The target is a carboxypeptidase regulatory-like domain-containing protein from Actinomycetes.

Target sequence: MDEQMRGRVVDGAGRGVADATVMVLRAPGPVPDIAAVSDADGRFVFDSLPAGTYRLRAVGPDGRQGEADVTVPGSGEYQEGVIIRLSGPSAHY

Starting nanobody, numbered sequentially along the chain: EVQLVESGGGQVETGGSLRLSCQASGSTFEDYYFAWFRQRPGKEREFVATITPSRGIPTYGSSVKGRFTISRDNAKSTVYLQMNSLKPEDTAVYYCYAVSEKDESWGQGTQVTVSS

The predicted pose of the binder on its target:
């Protein structure tokens, strides 16, 4: 059963990051050939993914990056959101 | 580690076309997502397009959708960006980017200048 996967891409301060590309680097079966782009609030969705564990990579518009592992539940269970935090500038270095 | 070399930049008039190439080496080409980013004068780098590893399914930034086409040729280990209907705001350095579970890399960039 394929499920919708929802999430947010956020910066180091937890603010949503628009125009980030979310890619699937690992999947329970063949890696789906898909990517998503985050909206103004950092939200993204993949509409139809088989149940299992995925590794997602997000790349922000300025090249900052983050990863998250997420499990899509089987048998029609609703997927809660995943958060991908980009490595971004903290207030200072 | 994957190495990326862009080419095909240059000067073109508004409304013209240009094709960028990104040659990849040093790793298995088919394992990578590829993307194009650009940096316009005085602006931060911005997303242009990405293409998935195996079937080559593209996604585009809103400012280039309908005008630009990303593609990949696995036999030549090359990613392309076909740019049509060019506008002065497309003037930028264009960067190729590759990412897989193993690593990621950026090219050095190629300049595109669109004259009015």
């Amino acid at each position: 059963m394929d499920e919708q996967m929802r999430g947010r891409v956020v910066d180091g301060a937890g603010r949503g990051v628009a125009d980030a590309t979310v890619m699937v680097l690992r999947a329970p079966g063949p890696v789906p050939d898909i990517a998503a782009v985050s909206d103004a609030d950092g939200r993204f969705v993949f509409d139809s993914l088989p149940a299992g564990t995925y590794r997602l990579r997000a790349v922000g518009p300025d090249g900052r990056q983050g990863e998250a592992d997420v499990t899509v539940p089987g048998s029609g269970e609703y997927q809660e959101g995943v958060i991908i935090r980009l490595s971004g500038p903290s207030a200072h270095y | 580690e994957v190495q990326l070399v862009e080419s095909g930049g240059g000067q073109v008039e508004t409304g013209g076309s240009l094709r960028l190439s990104c040659q990849a080496s040093g790793s298995t080409f088919e394992d990578y997502y590829f993307a194009w980013f650009r940096q316009r004068p005085g602006k931060e780098r911005e997303f242009v397009a990405t293409i998935t590893p195996s079937r080559g399914i593209p996604t585009y930034g809103s400012s280039v959708k309908g005008r630009f086409t990303i593609s990949r040729d696995n036999a030549k280990s090359t990613v392309y960006l076909q740019m049509n209907s060019l506008k002065p705001e497309d003037t930028a350095v264009y960067y190729c980017y590759a990412v897989s579970e193993k690593d990621e890399s950026w090219g050095q960039g190629t300049q595109v200048t669109v004259s009015s």

All structures and effects described here were computed, and none has been confirmed by experiment.

## Step 1: Positions 52 and 100

Thr52→Arg + Ser100→Tyr was predicted to impair binding severely relative to the starting design, the first template. In CDR2, Thr52 had packed against the target's loop residues Asp33 and Ile34, while Ser100 in CDR3 only grazed target Leu25. The variant could not be placed reliably on the target. Either larger side chain may have crowded the interface.

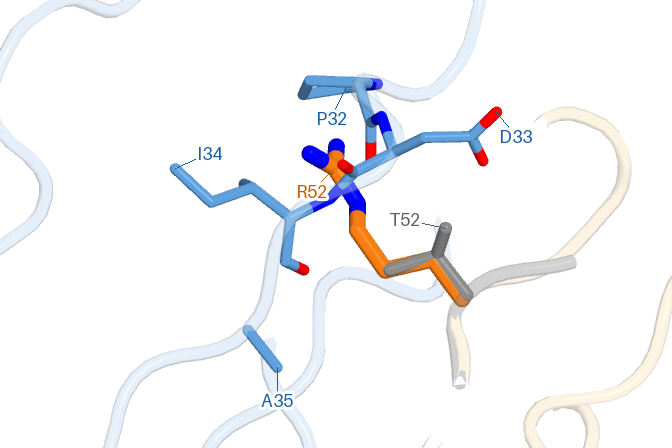
Thr52→Arg overlaid on the template's pose, with the old side chain gray, the new one orange and target Pro32, Asp33, Ile34 and Ala35 blue. The close-ups each come from a single predicted structure, whose polar contacts are dashed; only those that persist from model to model count as bonds in the text.

## Step 2: Positions 54, 55, 59 and 97

Ser54→His + Arg55→Lys + Thr59→Leu + Tyr97→Ile was predicted to be tolerated, without displacing the template. In CDR2, His54 and Lys55 kept their backbone hydrogen bonds to target Asp33, although the salt bridge from position 55 disappeared. Leu59 touched target Ala36 as well as Val37. In CDR3, Ile97 lost the tyrosine's contacts with target Val59 and Gln65. Gains and losses may have cancelled.

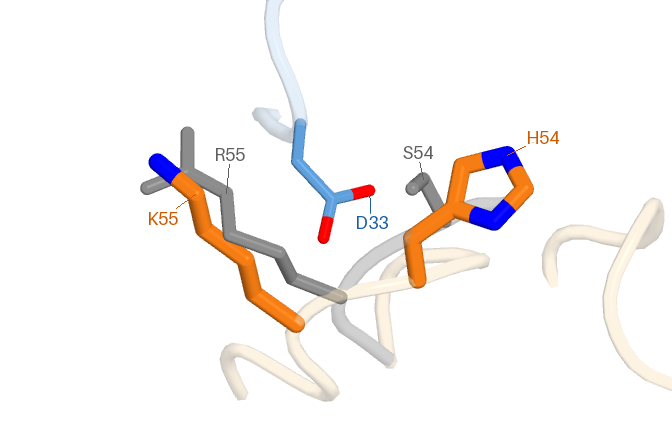
Arg55→Lys and Ser54→His beside target Asp33.

## Step 3: Positions 55 and 97

Arg55→Lys + Tyr97→Phe gave a better predicted binder, which became the template. Lys55 again stayed against target Asp33 without the salt bridge. Phe97 kept an aromatic ring on the hydrophobic target Val59 but lost contact with Gln65. These losses do not explain the gain, though they suggest that neither interaction was essential.

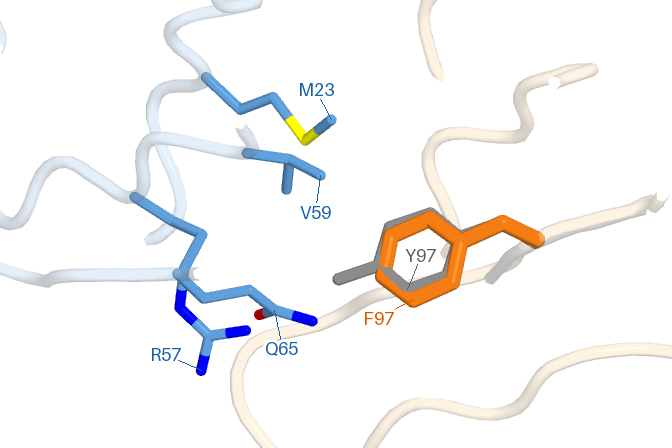
Tyr97→Phe among target Met23, Arg57, Val59 and Gln65.

## Step 4: Positions 53, 57, 97 and 101

With Pro53→Asn + Ile57→Met + Phe97→Trp + Glu101→Asp, predicted affinity was essentially unchanged, and the template stood. Asn53 gained a backbone hydrogen bond to target Asp33, while Met57 made no lasting contact. Trp97 packed on target Met23 and Gln65 instead of Val59, and the binder's Val99 lost its contact with Met23. The shorter Asp101 in CDR3 preserved the salt bridge to target Arg26, suggesting that either acid could serve.

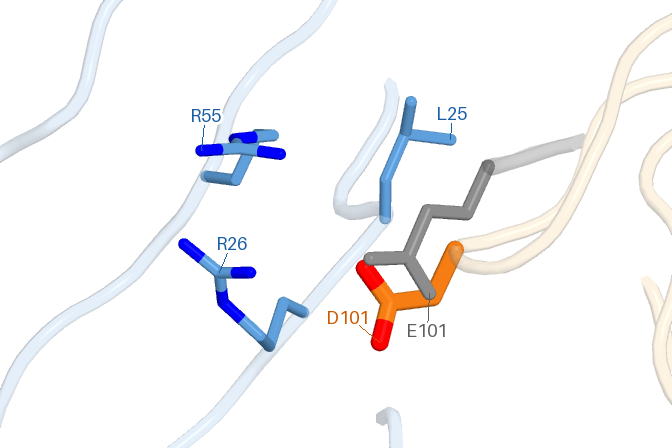
Glu101→Asp near target Leu25, Arg26 and Arg55.

## Step 5: Positions 57, 97 and 99

The variant Ile57→Leu + Phe97→Tyr + Val99→Pro was predicted to bind worse and was set aside. Leu57, like isoleucine, only brushed target Asp33. Tyr97 traded packing on target Val59 for packing and a hydrogen bond with Gln65. Pro99 extended its position's reach from target Met23 to Leu25 and Arg57. The broader contacts give no clear reason for the decline.

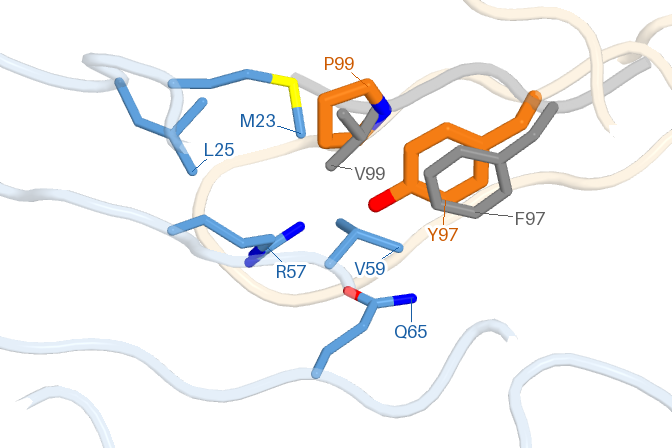
Val99→Pro and Phe97→Tyr with target Met23, Leu25, Arg57, Val59 and Gln65.

## Step 6: Positions 52, 100 and 104

Thr52→Asn + Ser100→Val + Glu104→Asp was predicted to be highly damaging, and no dependable binding arrangement emerged. In the template, Thr52 both hydrogen-bonded to target Asp33 and packed against the loop. Glu104 in CDR3 formed a salt bridge with target Arg57 and a hydrogen bond with Gln65. Asparagine, though polar, lacks threonine's branched shape and may have fitted poorly, but the other edits could also have contributed.

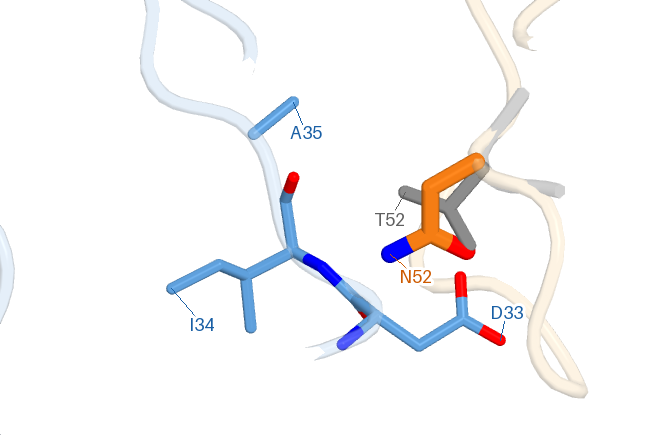
Thr52→Asn superimposed on the template's pose beside target Asp33, Ile34 and Ala35.

## Step 7: Positions 33, 50, 54 and 99

Predicted affinity was far lower for Tyr33→Gln + Thr50→Pro + Ser54→Arg + Val99→Leu, whose position on the target was uncertain. Tyr33 in CDR1 had packed on target Met23, Val24 and Leu25 and hydrogen-bonded to the backbone of Val24 and Ile34. Glutamine can form hydrogen bonds but offers no ring to cover this hydrophobic strand. That loss is a plausible cause, as is proline distorting CDR2 where Thr50 had touched target Thr21.

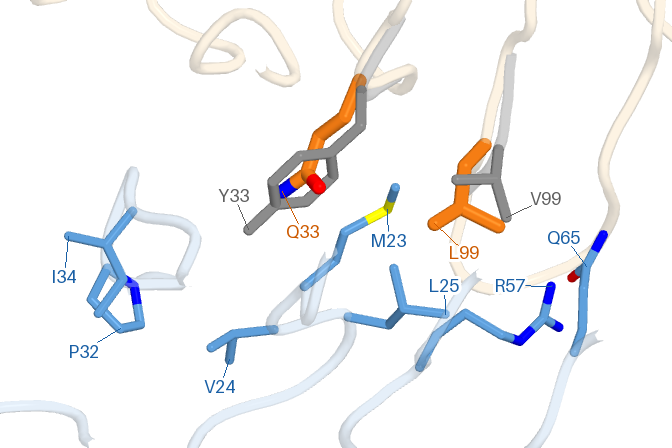
Tyr33→Gln and Val99→Leu overlaid on the template's pose near target Met23, Val24, Leu25, Ile34 and Arg57.

## Step 8: Positions 52, 55, 57 and 97

Thr52→Glu + Lys55→Glu + Ile57→Arg + Phe97→Pro produced a much poorer predicted binder, with no trustworthy model of the complex. The new glutamates replaced residues that had lain against target Asp33, so charge repulsion was one likely problem. Proline at 97 also removed the ring that had rested on target Val59.

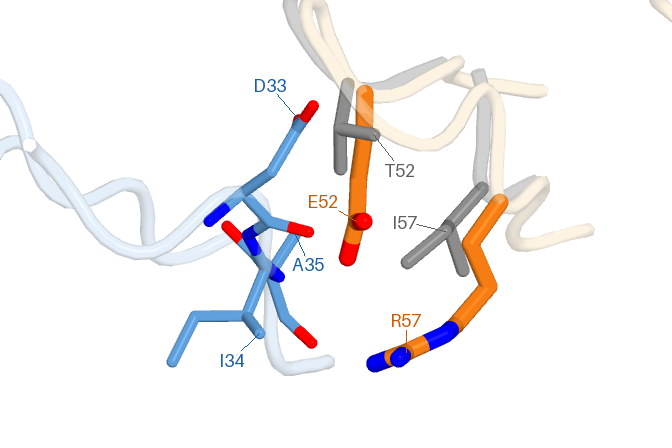
Thr52→Glu and Ile57→Arg laid onto the template's pose by target Asp33, Ile34 and Ala35.

## Step 9: Positions 30 and 97

Glu30→Arg + Phe97→Tyr was predicted to impair binding, so the template was retained. Position 30 in CDR1 had no persistent target contact with either charge, and Tyr97 packed on target Val59 as phenylalanine had. The contacts leave this result unexplained.

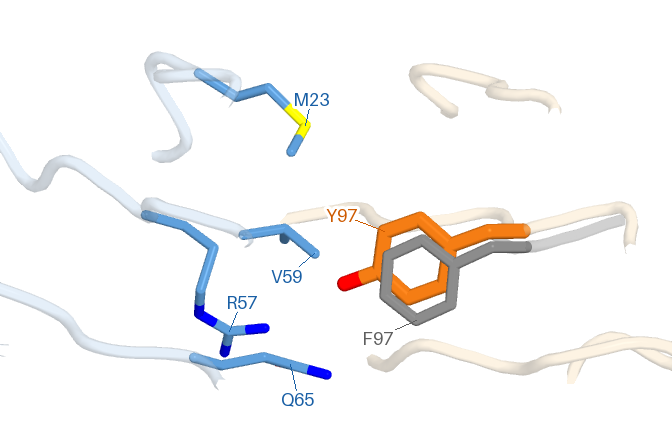
Phe97→Tyr beside target Met23, Arg57, Val59 and Gln65.

## Step 10: Positions 101 and 104

Glu101→Trp + Glu104→Trp was predicted to bind far worse, and the binder found no convincing placement. The glutamates had paired with Arg26 and Arg57 on the target's strands. Bulky, neutral tryptophans cannot form those salt bridges, which suggests that this positive patch favored acidic partners.

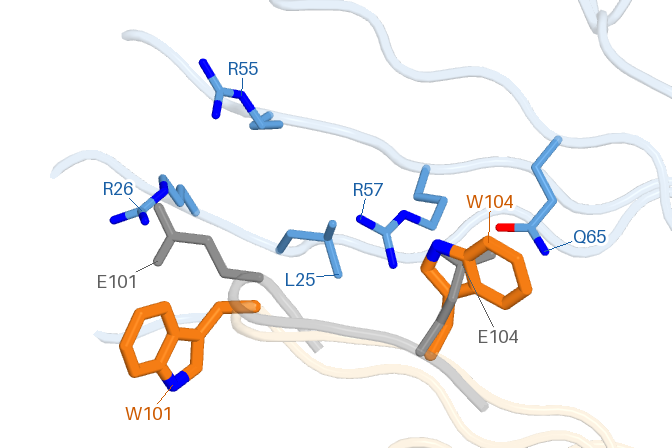
Glu101→Trp and Glu104→Trp near target Arg26, Arg55, Arg57 and Gln65.

## Step 11: Positions 54, 97, 99 and 104

Ser54→Arg + Phe97→Tyr + Val99→Ala + Glu104→Asp lowered predicted affinity and was not carried forward. Arg54, Tyr97 and Ala99 maintained contact with target Asp33, Val59 and Met23, respectively. Asp104 kept the hydrogen bond to target Gln65 but lost the salt bridge to Arg57. The binder's Tyr33 and Thr59 also lost packing on target Leu25 and Val37. Together, these changes may have loosened the interface.

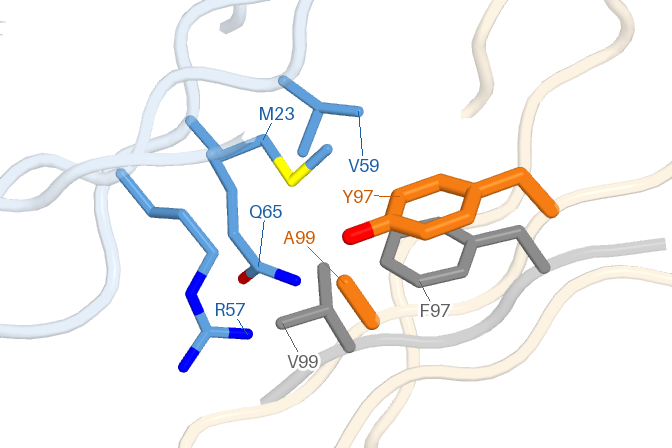
Phe97→Tyr and Val99→Ala among target Met23, Arg57, Val59 and Gln65.

## Step 12: Positions 59 and 104

Thr59→Pro + Glu104→Val was predicted to be severely damaging and left the binding geometry unresolved. Valine could replace neither the salt bridge to target Arg57 nor the hydrogen bond to Gln65. Proline, which lacks a backbone amide hydrogen, may also have disturbed the binder where Thr59 had met target Val37.

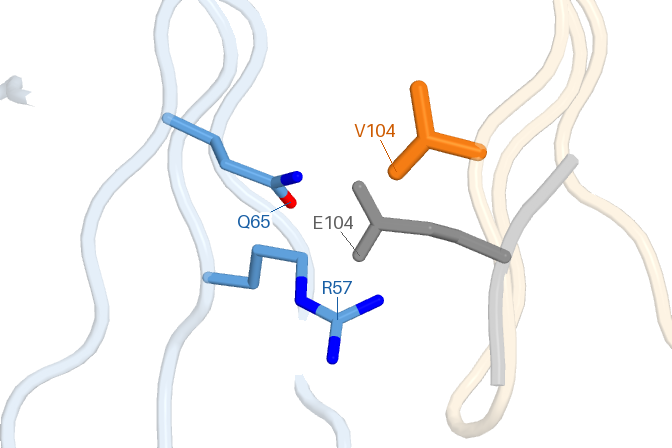
Glu104→Val next to target Arg57 and Gln65.

## Step 13: Positions 33 and 97

Tyr33→Asp + Phe97→Glu made a far poorer predicted binder that could not be positioned with confidence. The rings had covered target Met23, Val24, Leu25 and Val59. Charged groups are costly to bury, so the acids were probably ill suited to this hydrophobic surface.

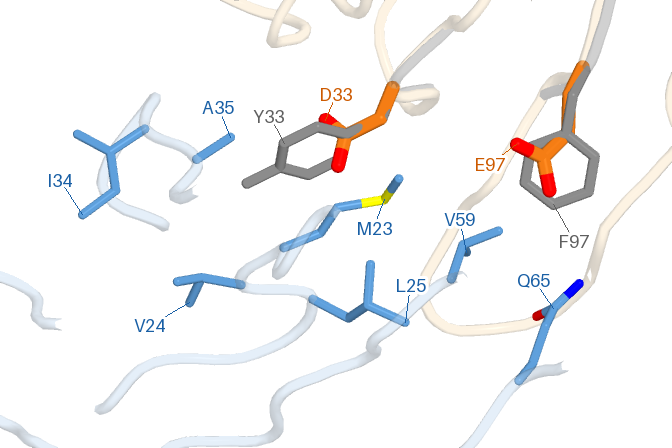
Tyr33→Asp and Phe97→Glu overlaid on the template's pose near target Met23, Val24, Leu25, Ile34 and Val59.

## Step 14: Positions 59, 97 and 101

Thr59→Val + Phe97→Tyr + Glu101→Asp was predicted to improve binding and became the template. The binder's Val59, similar in shape to threonine but nonpolar, packed on target Ala35 as well as Val37. Tyr97 stayed on target Val59 and added a hydrogen bond to Arg57, while Asp101 kept the salt bridge to Arg26. Framework residues Glu44 and Arg45 gained contacts with target Asp62, and Phe47 replaced Thr50 against target Thr21. Since Tyr97 had also appeared in poorer predicted binders, its value may have depended on the accompanying edits.

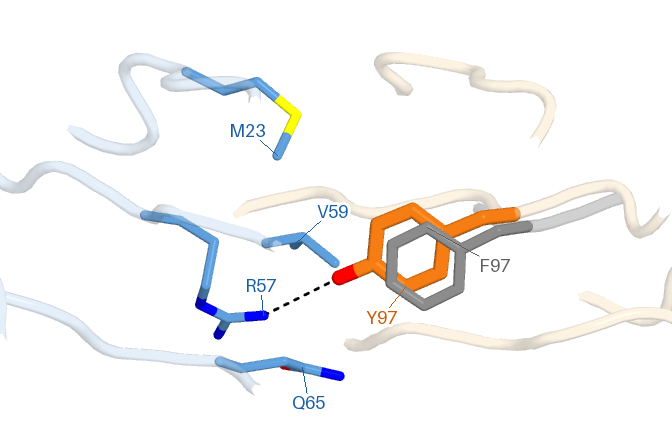
Phe97→Tyr with target Met23, Arg57, Val59 and Gln65.

## Step 15: Positions 54, 57, 99 and 104

Ser54→Arg + Ile57→Leu + Val99→Pro + Glu104→Asp was predicted to be advantageous, and this variant took over as the template. The binder shifted on the target. Arg54 now hydrogen-bonded to the backbone of target Val31, while Leu57 remained peripheral. Pro99 preserved packing on target Met23 and Leu25, and Asp104 held the salt bridge to Arg57 while releasing Gln65.

The binder's Tyr33 regained packing on target Leu25 but lost it on Ile34. Framework Glu44 moved away from the like-charged target Asp62, and Arg45 gained a backbone hydrogen bond to target Ser90. Every one of these edits had appeared in a poorer predicted binder, so the benefit probably arose from the combination and its altered fit.

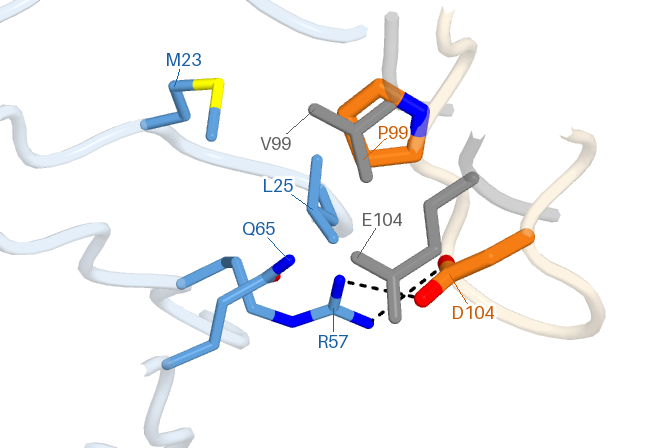
Val99→Pro and Glu104→Asp beside target Met23, Leu25, Arg57 and Gln65.

## Step 16: Positions 52 and 104

For Thr52→Ser + Asp104→Glu, predicted affinity was much lower. Ser52 still touched target Asp33 and Ile34 but lost the hydrogen bond to Asp33 and the packing on Ala35. Glu104 kept the salt bridge to target Arg57 and recovered the hydrogen bond to Gln65, while the binder's Tyr33, Arg45 and Glu46 lost contacts. Threonine's methyl group may have helped seat CDR2 on the loop, although neither edit was tested alone.

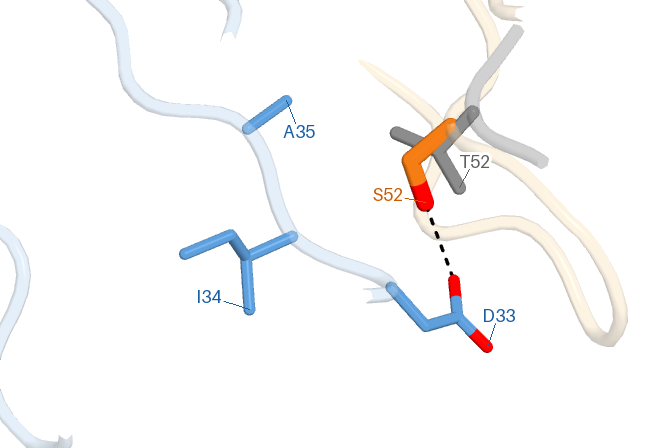
Thr52→Ser against target Asp33, Ile34 and Ala35.

## The final design

The template from step 15 was the best overall and was predicted to bind far better than the start, with a confidently modelled interface. It carried Ser54→Arg + Arg55→Lys + Ile57→Leu + Thr59→Val + Val99→Pro + Glu101→Asp + Glu104→Asp, with position 97 restored to tyrosine.

Final sequence: EVQLVESGGGQVETGGSLRLSCQASGSTFEDYYFAWFRQRPGKEREFVATITPRKGLPVYGSSVKGRFTISRDNAKSTVYLQMNSLKPEDTAVYYCYAPSDKDDSWGQGTQVTVSS

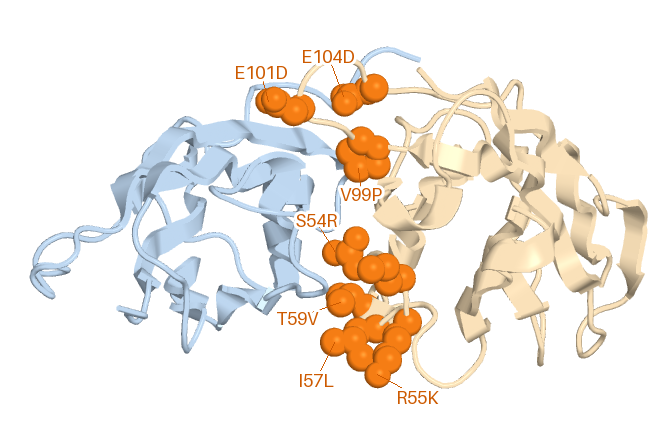
The final complex, with the target pale blue, the binder pale orange and side chains that differ from the start shown as orange spheres.

The predictions favored covering the target's hydrophobic strands with Tyr33, a compact nonpolar residue at 99 and an aromatic ring at 97, either phenylalanine or tyrosine according to context. They favored acids at 101 and 104, facing target Arg26, Arg55 and Arg57. Against the target's Asp33 loop they favored Thr52, as every variant replacing it was predicted to bind far worse, though always with other edits. Binder positions 54 and 57 were more permissive, valine at 59 suited target Val37, and framework Phe37 and Phe47 supplied packing around target Val59.

The combinations disfavored by the predictions suggest avoiding loss of the ring at 33, acids facing target Asp33 or the hydrophobic patch, uncharged residues at 101 and 104, and proline at 50, 59 or 97.